# A Nanobody on the Strands of a Formosa TonB-Dependent Receptor

A surface built from β-strands poses a mixed chemical problem. Its aliphatic side chains favor burial, but the amides and backbone groups among them lose water when covered and need new hydrogen-bond partners. A nanobody (VHH) designed against a TonB-dependent receptor from Formosa faced such a surface. The structures were modeled rather than measured, so every binding effect should be read as a prediction.

Target sequence, possibly a single domain of the receptor: MSLKLTIFYLLFSFVSIPQEIKISGKVQDQNDLPISYANIILINKQDSSKILGTITNESGYFVIENIQAGTYNLEVSFVGYSSYTSELVIDKVLYLEPVALKEASQEELKVIEVFVDEPNE

Starting nanobody: QLQLVESGGGLVQAGGSMRLSCAASGSISGDLMGWHRQAPGKQRELVAAIINTATYYDDSVKGRFTISRDNTKNTVYLQMNSLKVEDTAVYYCARNRLQTSTQLYWGQGTQVTVSS

The predicted pose of the binder on its target:
């Protein structure tokens, strides 16, 4: 093997960086209407220091780039909606199925209790 | 430029409480902010994270720790209640400012020591 071939092979091996992967998706409500500015959190299950976050754009789309291959927990949330969670095995570019958020139940929505002070009699 | 300064650590007795603060040198609005910890001989692990009002907690701290933020002070807090000896670690504030995704900006860390 020539020295030039050996250097090329070694350089190719050394430039073998972790796969940088992109995922994308859309967040919507139960009526297929986009939810803008929904929160997206992606956490590597084997190394929680690898955490990524973004928000959906005005059309409800999001992109997360530069993801190392691995198994992740995806969490999607927006005010007034129940959180969505999913486990993703990310080993290639993924175009996720749309995430449809459910409106939070009355129990989850526990709003500020409005105490109607004692009414005048 | 992207400076994070933790404070509030120290020695506390098991069952006690402690509040950590992380002051950022610039606006944190819209950023993913987090608290991580590293015990001796262990990998650094995520404890809690926040983006806007959405929060995440590691299972080991759910119900005991609360992350919050004050965008007017560019500060993130970690309220730690019912502390256990296994919570002993150096706690680091982290910031993910951009979708450059794999790089977090770290503070210097603050030691939390929980004695039995």

Residues were numbered sequentially along each chain, without an antibody numbering scheme. Each mutant was made from, and compared with, the best design so far, called the incumbent.

## CDR2, CDR1 and the target strands

N52R was set against the starting design, and the predicted advantage went to the incumbent. In CDR2, binder N52 had formed a hydrogen bond with target N39, whereas the arginine mutant could not be placed reliably on the target. A short amide can both donate and accept hydrogen bonds, and the long, charged arginine may have been unable to reproduce its geometry.

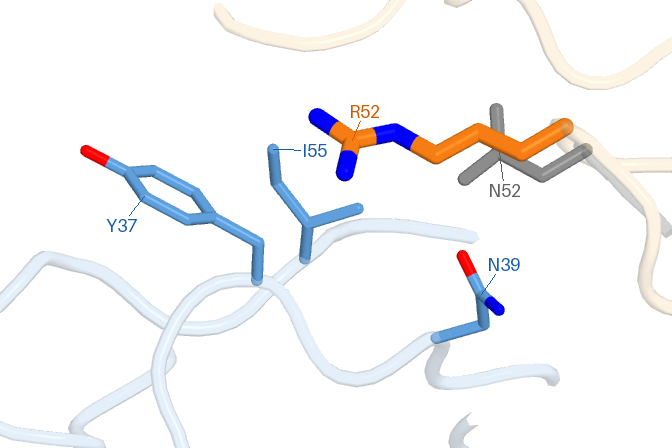
Binder N52R beside target Y37, N39 and I55, with the old side chain in gray, the new one in orange and target residues in blue. In every panel, a dashed line is a polar contact in that particular model; the description keeps to bonds found in a majority of the models.

For N52E/Y56M, the call was that predicted binding fell sharply. The pair replaced both the amide bonded to target N39 and the CDR2 ring resting against target I43, and no dependable arrangement of the complex emerged. Glutamate's carboxylate cannot donate a hydrogen bond, which may have mattered, but the two effects were not separated.

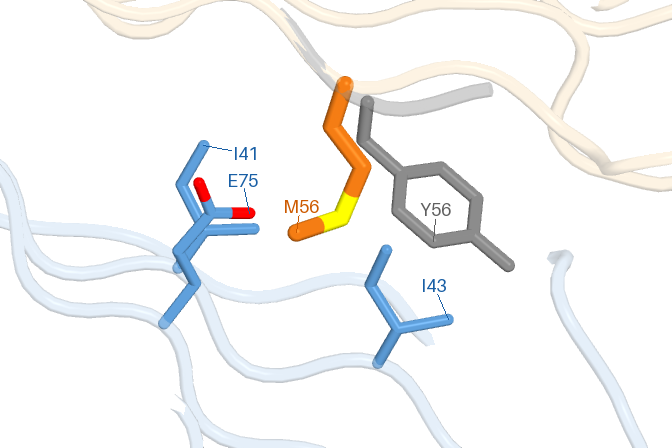
Binder Y56M with target I41, I43 and E75.

Modeling suggested that L32F greatly loosened binding. Binder L32, in CDR1, had nestled against target I51 and L52, and with phenylalanine the nanobody's placement became uncertain. Both side chains are hydrophobic, so the likely difficulty was the size and flatness of the ring.

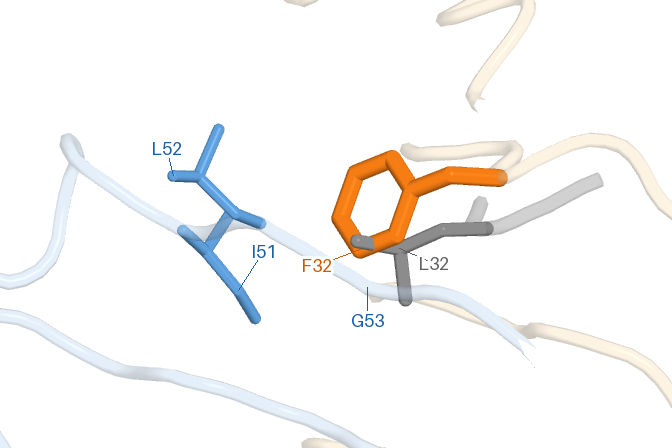
Binder L32F with target I51, L52 and G53.

With I51Y/A54S in CDR2, the nanobody was expected to bind far worse. Binder I51 had lain against target N39, I41 and T54, and binder A54 against target N39. The mutant gave no trustworthy complex. Crowding by tyrosine was a plausible cause, though serine's added hydroxyl could also have contributed.

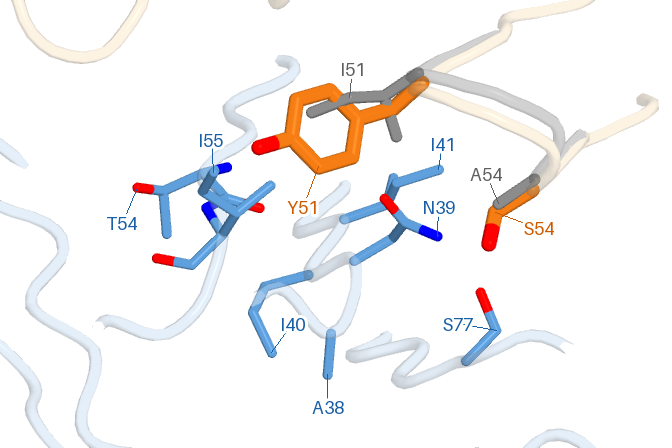
Binder I51Y/A54S, laid onto the earlier design's pose, near target N39, I41 and T54.

The computed consequence of L32H/A54W was much weaker binding. Histidine put a polar ring where leucine had met target I51 and L52, while tryptophan replaced the small methyl group beside target N39. Either could have spoiled the fit, and without a settled pose the contacts could not distinguish them.

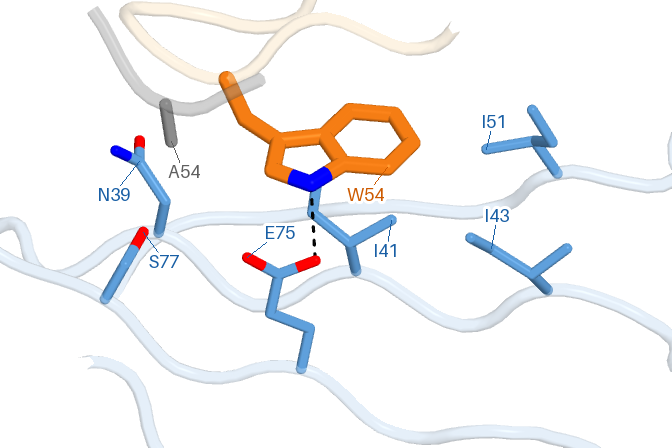
Binder A54W with target N39, I41, I43 and S77.

Between L32F/S101N and the incumbent, the prediction strongly favored the incumbent. Binder S101, in CDR3, had hydrogen-bonded to the backbone of target E65, but the mutant was too uncertainly positioned to show whether asparagine could do so. L32F had been damaging alone, so little could be inferred about S101N.

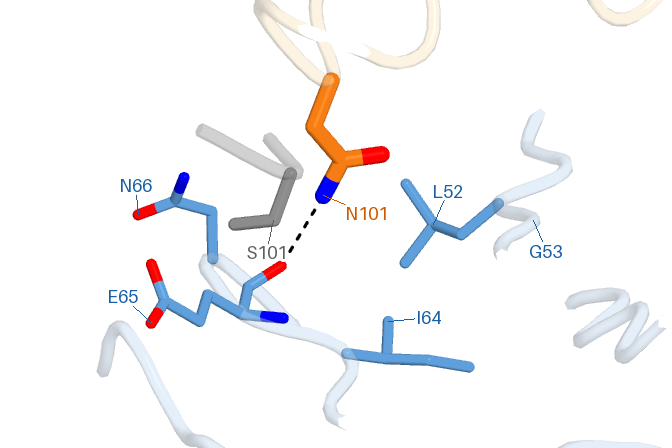
Binder S101N with target I64, E65 and N66.

The call for A49W was a steep drop in predicted binding. Binder A49, in CDR2, had only grazed target I51, and the mutant yielded no credible bound structure. Slight contact need not mean spare room, and the indole may have crowded the target or the nanobody's own neighboring residues.

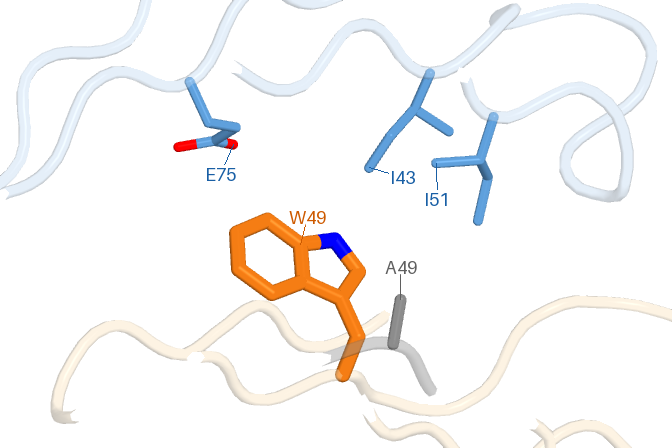
Binder A49W with target I43, I51 and E75.

The modeled complex suggested that I51L/T53D tightened binding, and this mutant became the incumbent. Binder L51 kept the contacts with target N39 and I41 but gave up target T54. Binder T53 had lacked a consistent partner, whereas D53 hydrogen-bonded to target N39. A carboxylate is a good acceptor for an amide NH₂, making that bond a plausible source of the gain, although neither mutation was tested alone.

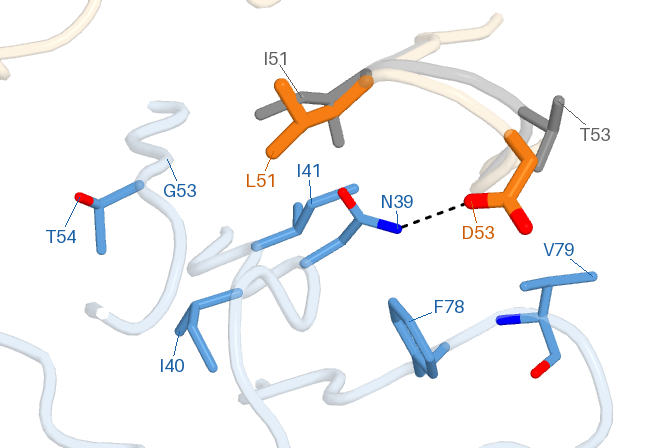
Binder I51L/T53D with target N39, I41, T54 and V79.

## CDR3 and the backbone at target G53

With Q99G in place, the nanobody was predicted to bind far better, and the mutation was carried forward. Binder Q99 had made no lasting contact, but G99 formed main-chain hydrogen bonds with the backbone of target G53 and E65. Binder T100 also gained a hydrogen bond to target N66. Removing the side chain probably let CDR3 approach or bend enough to pair with the target's backbone.

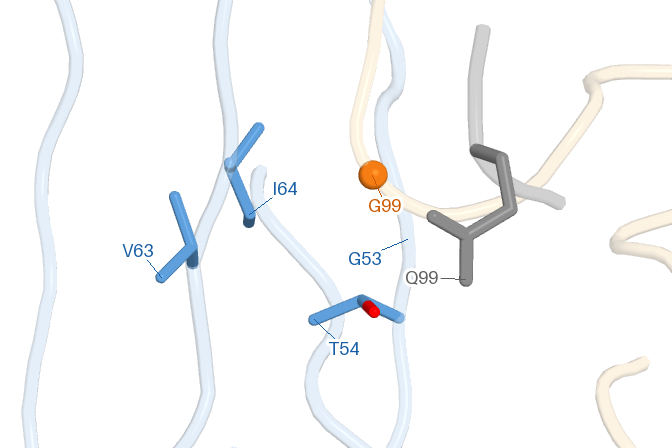
Binder Q99G with target G53, T54, V63 and I64.

R97K/L98V had the computed effect of weakening binding. Lysine at binder position 97 skimmed target G53, just as arginine had. Binder L98 had spanned target G53, T54 and I55, whereas the shorter valine retained only T54. That shrunken footprint may have caused the loss, despite a new contact between binder L51 and target G53, but lysine could not be cleared of a share.

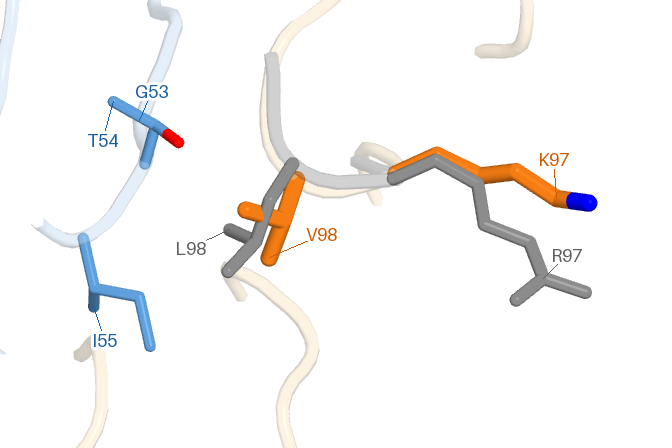
Binder R97K/L98V with target G53, T54 and I55.

G99A/T102S was weighed against the incumbent, which held the advantage in predicted binding. Serine preserved the contact of binder position 102 with target N66. Alanine, however, lost glycine's backbone bonds and merely brushed target G53, T54, V63 and I64, while the bond from binder T100 to target N66 disappeared. In this combination the loop seemed to sit less closely against the strands.

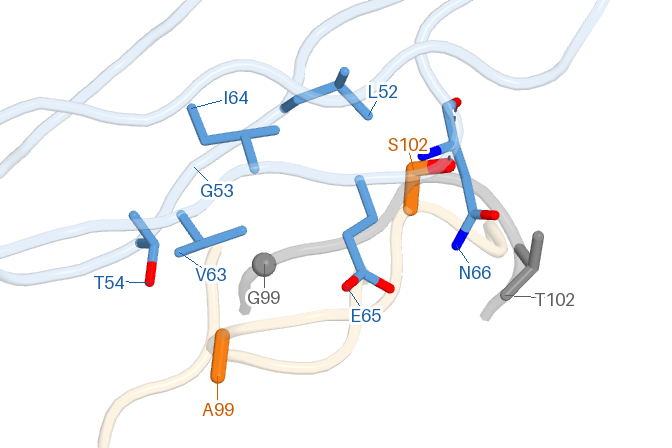
Binder G99A/T102S with target G53, V63, E65 and N66.

For L32Q/N96T, predicted binding went far down. Glutamine brought a polar amide to the position facing target I51 and L52, and β-branched threonine replaced the CDR3 asparagine that had bonded to the backbone of target I51. The mutant had no well-defined place on the target, and either change could have been responsible.

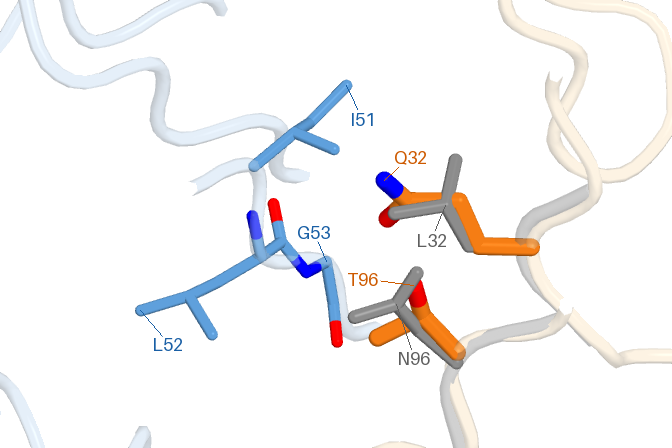
Binder L32Q/N96T, laid onto the earlier design's pose, near target I51, L52 and G53.

The model indicated that Y56M/G99Y loosened binding. Binder M56 reached target I41 and E75 as well as I43, and binder L32 gained contact with target I41. Yet binder Y99 only skirted target T54 and I55, without glycine's backbone pairing. The hydrogen bonds from binder N96 to the target I51 backbone and from binder T100 to target N66 also vanished. Broader side-chain contact apparently did not repay the lost bonds.

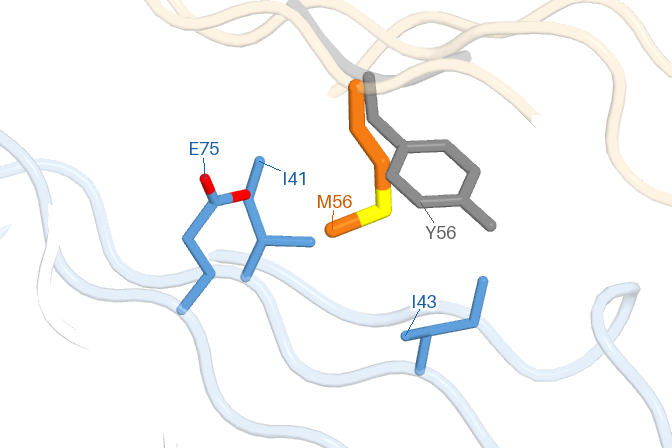
Binder Y56M beside target I41, I43 and E75.

Carrying G99A/L104D, the nanobody was expected to bind better, and it became the incumbent. Binder A99 kept the backbone bond to target G53, though not to E65. Binder R97 gained its own backbone bond to target G53 and contact with target L52. Binder N96 exchanged its hydrogen bond for packing against target I51, and binder T100 lost a hydrogen bond to target N66.

Binder position 104 stayed marginal, with leucine lightly touching target S49 and aspartate lightly touching target S49 and I51. Since G99A had fared worse alongside T102S, the aspartate may have helped CDR3 settle differently, but its direct contacts did not explain how.

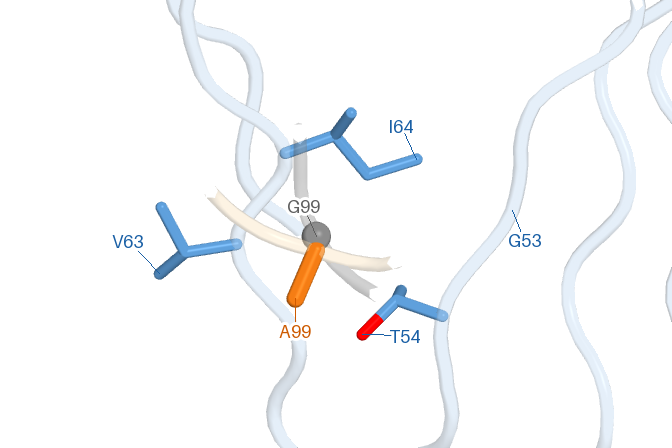
Binder G99A with target G53, T54, V63 and I64.

## The CDR2 rim and the outer reach of CDR3

The computed result of D53L/D104L was much poorer binding. Leucine at binder position 53 could not supply the hydrogen bond to target N39 and found no other regular partner, while binder L104 only grazed target S49. Binder T102 gained contact with target L52, but binder N96 and R97 lost their packing against target I51 and L52, respectively. Framework Q43 of the binder also lost its bond to the target Q46 backbone. At least one of the aspartates therefore seemed to support the wider interface.

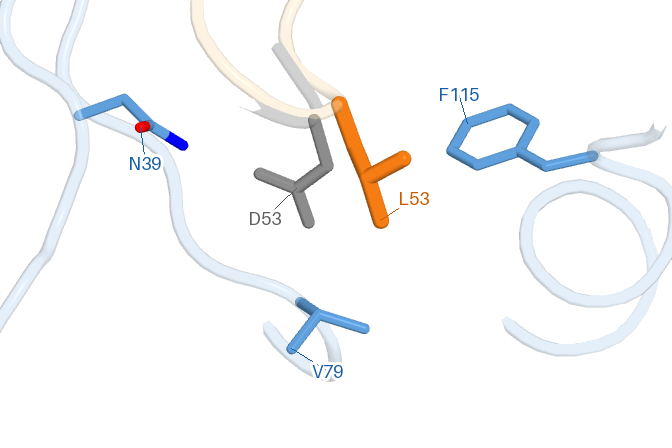
Binder D53L with target N39, V79 and F115.

D53E/A99W against the incumbent was a predicted tie, and the incumbent stayed. Binder E53 kept the bond to target N39 and reached target V79, touching it and bonding to its backbone. Binder W99 retained the backbone bond to target G53 and lay against target I55. These gains may have been offset as binder T100 lost a backbone hydrogen bond to target N66 and binder T102 lost contact with the same residue. Position 99 could evidently accommodate bulk in a setting where its backbone pairing survived.

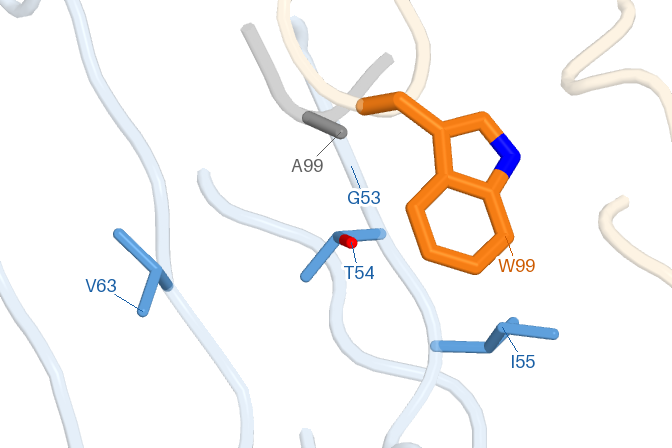
Binder A99W with target G53, T54, I55 and V63.

The call for Q103E was that predicted binding stayed about flat, and the mutation was not kept. Neither glutamine nor glutamate at this CDR3 position engaged the target consistently. Binder R97, T100 and T102 each lost an interaction with target N66, which suggested that those particular contacts contributed little.

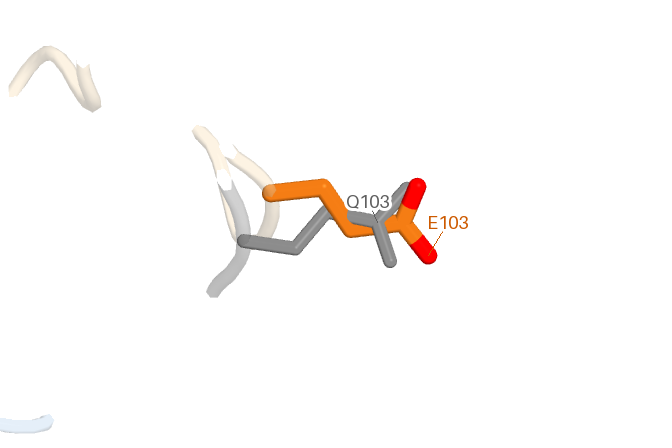
Binder Q103E, with no target residue near enough to be drawn.

## CDR1 and CDR3 around target I51 and L52

The modeled complex suggested that N96L greatly loosened binding. Binder N96 had fitted against target I51, but leucine scarcely reached it despite being more hydrophobic. In the binder's framework, Q43 lost its hydrogen bonds to target Q46 and D47, and L46 lost contact with target I43. Such distant losses implied that the asparagine helped set the orientation of the whole nanobody.

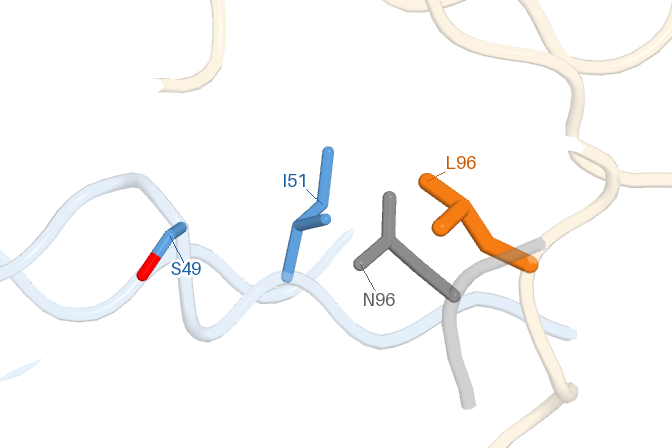
Binder N96L with target S49 and I51.

With L32I/R97K in place, the nanobody was predicted to bind far worse. Binder I32 held target I51 but lost target L52. Binder R97 had rested against target L52 and N66 and bonded to the backbone of target G53, E65 and N66, whereas lysine made no persistent contact. Binder Q43 also lost its bond to target Q46, and binder L98 and T100 drew away from target T54 and E65, respectively. Altered branching and the loss of arginine's broad, hydrogen-donating guanidinium were both plausible causes.

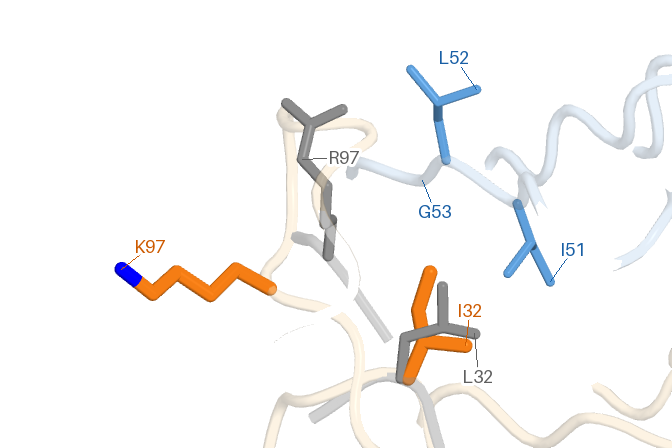
Binder L32I/R97K, with the old binder laid onto the new pose, near target I51, L52 and G53.

## The interface as a whole

The best design overall was the incumbent established by G99A/L104D. It differed from the start by I51L/T53D/Q99A/L104D, was predicted to bind far better, and had a confidently modeled interface.

Final nanobody: QLQLVESGGGLVQAGGSMRLSCAASGSISGDLMGWHRQAPGKQRELVAAILNDATYYDDSVKGRFTISRDNTKNTVYLQMNSLKVEDTAVYYCARNRLATSTQDYWGQGTQVTVSS

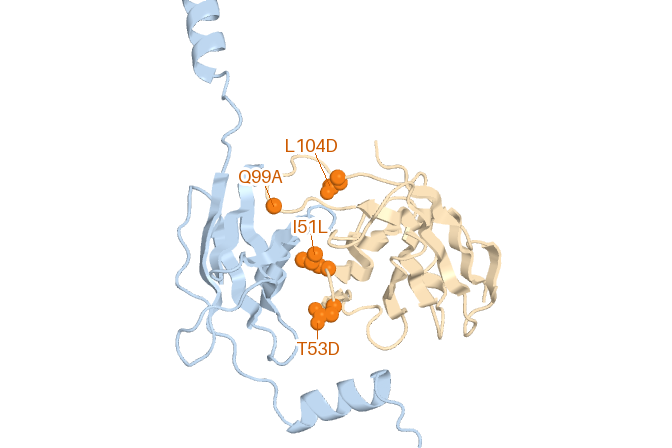
The whole final complex, with the target in pale blue, the binder in pale orange and side chains that differ from the start as orange spheres.

The predictions favored a CDR3 whose backbone paired with target G53, in the final design through binder positions 97 and 99. Side-chain size at 99 was a poor guide. Glycine, alanine and tryptophan all appeared in competitive designs when the pairing held, while glutamine, tyrosine and alanine appeared in poorer ones when it was absent. Around it, the models favored the small amide of binder N96 against target I51, R97 reaching toward target E65 and N66, and L98 over target G53 and T54, although the last two were changed only in double mutants.

At target N39, the predictions favored hydrogen-bonding partners, namely asparagine at binder position 52 and an acidic residue at 53. Nearby, binder L51 and Y56 covered target I41 and I43, and binder framework residues H36, Q43, R44 and L46 held the target loop from Q46 to S49. Leucine was preferred at binder position 32, against target I51 and L52, and every mutant that replaced it fared far worse. Aspartate at binder 104 accompanied better predicted binding without being isolated, while position 103 tolerated an added charge.

The predictions disfavored a ring at binder position 32, tryptophan at 49, arginine at 52 and leucine at 96. Less directly, they also weighed against large aromatics at binder positions 51 and 54 and lysine at 97. Overall they favored closely fitted aliphatic contacts and satisfied backbone and amide groups over added hydrophobic bulk.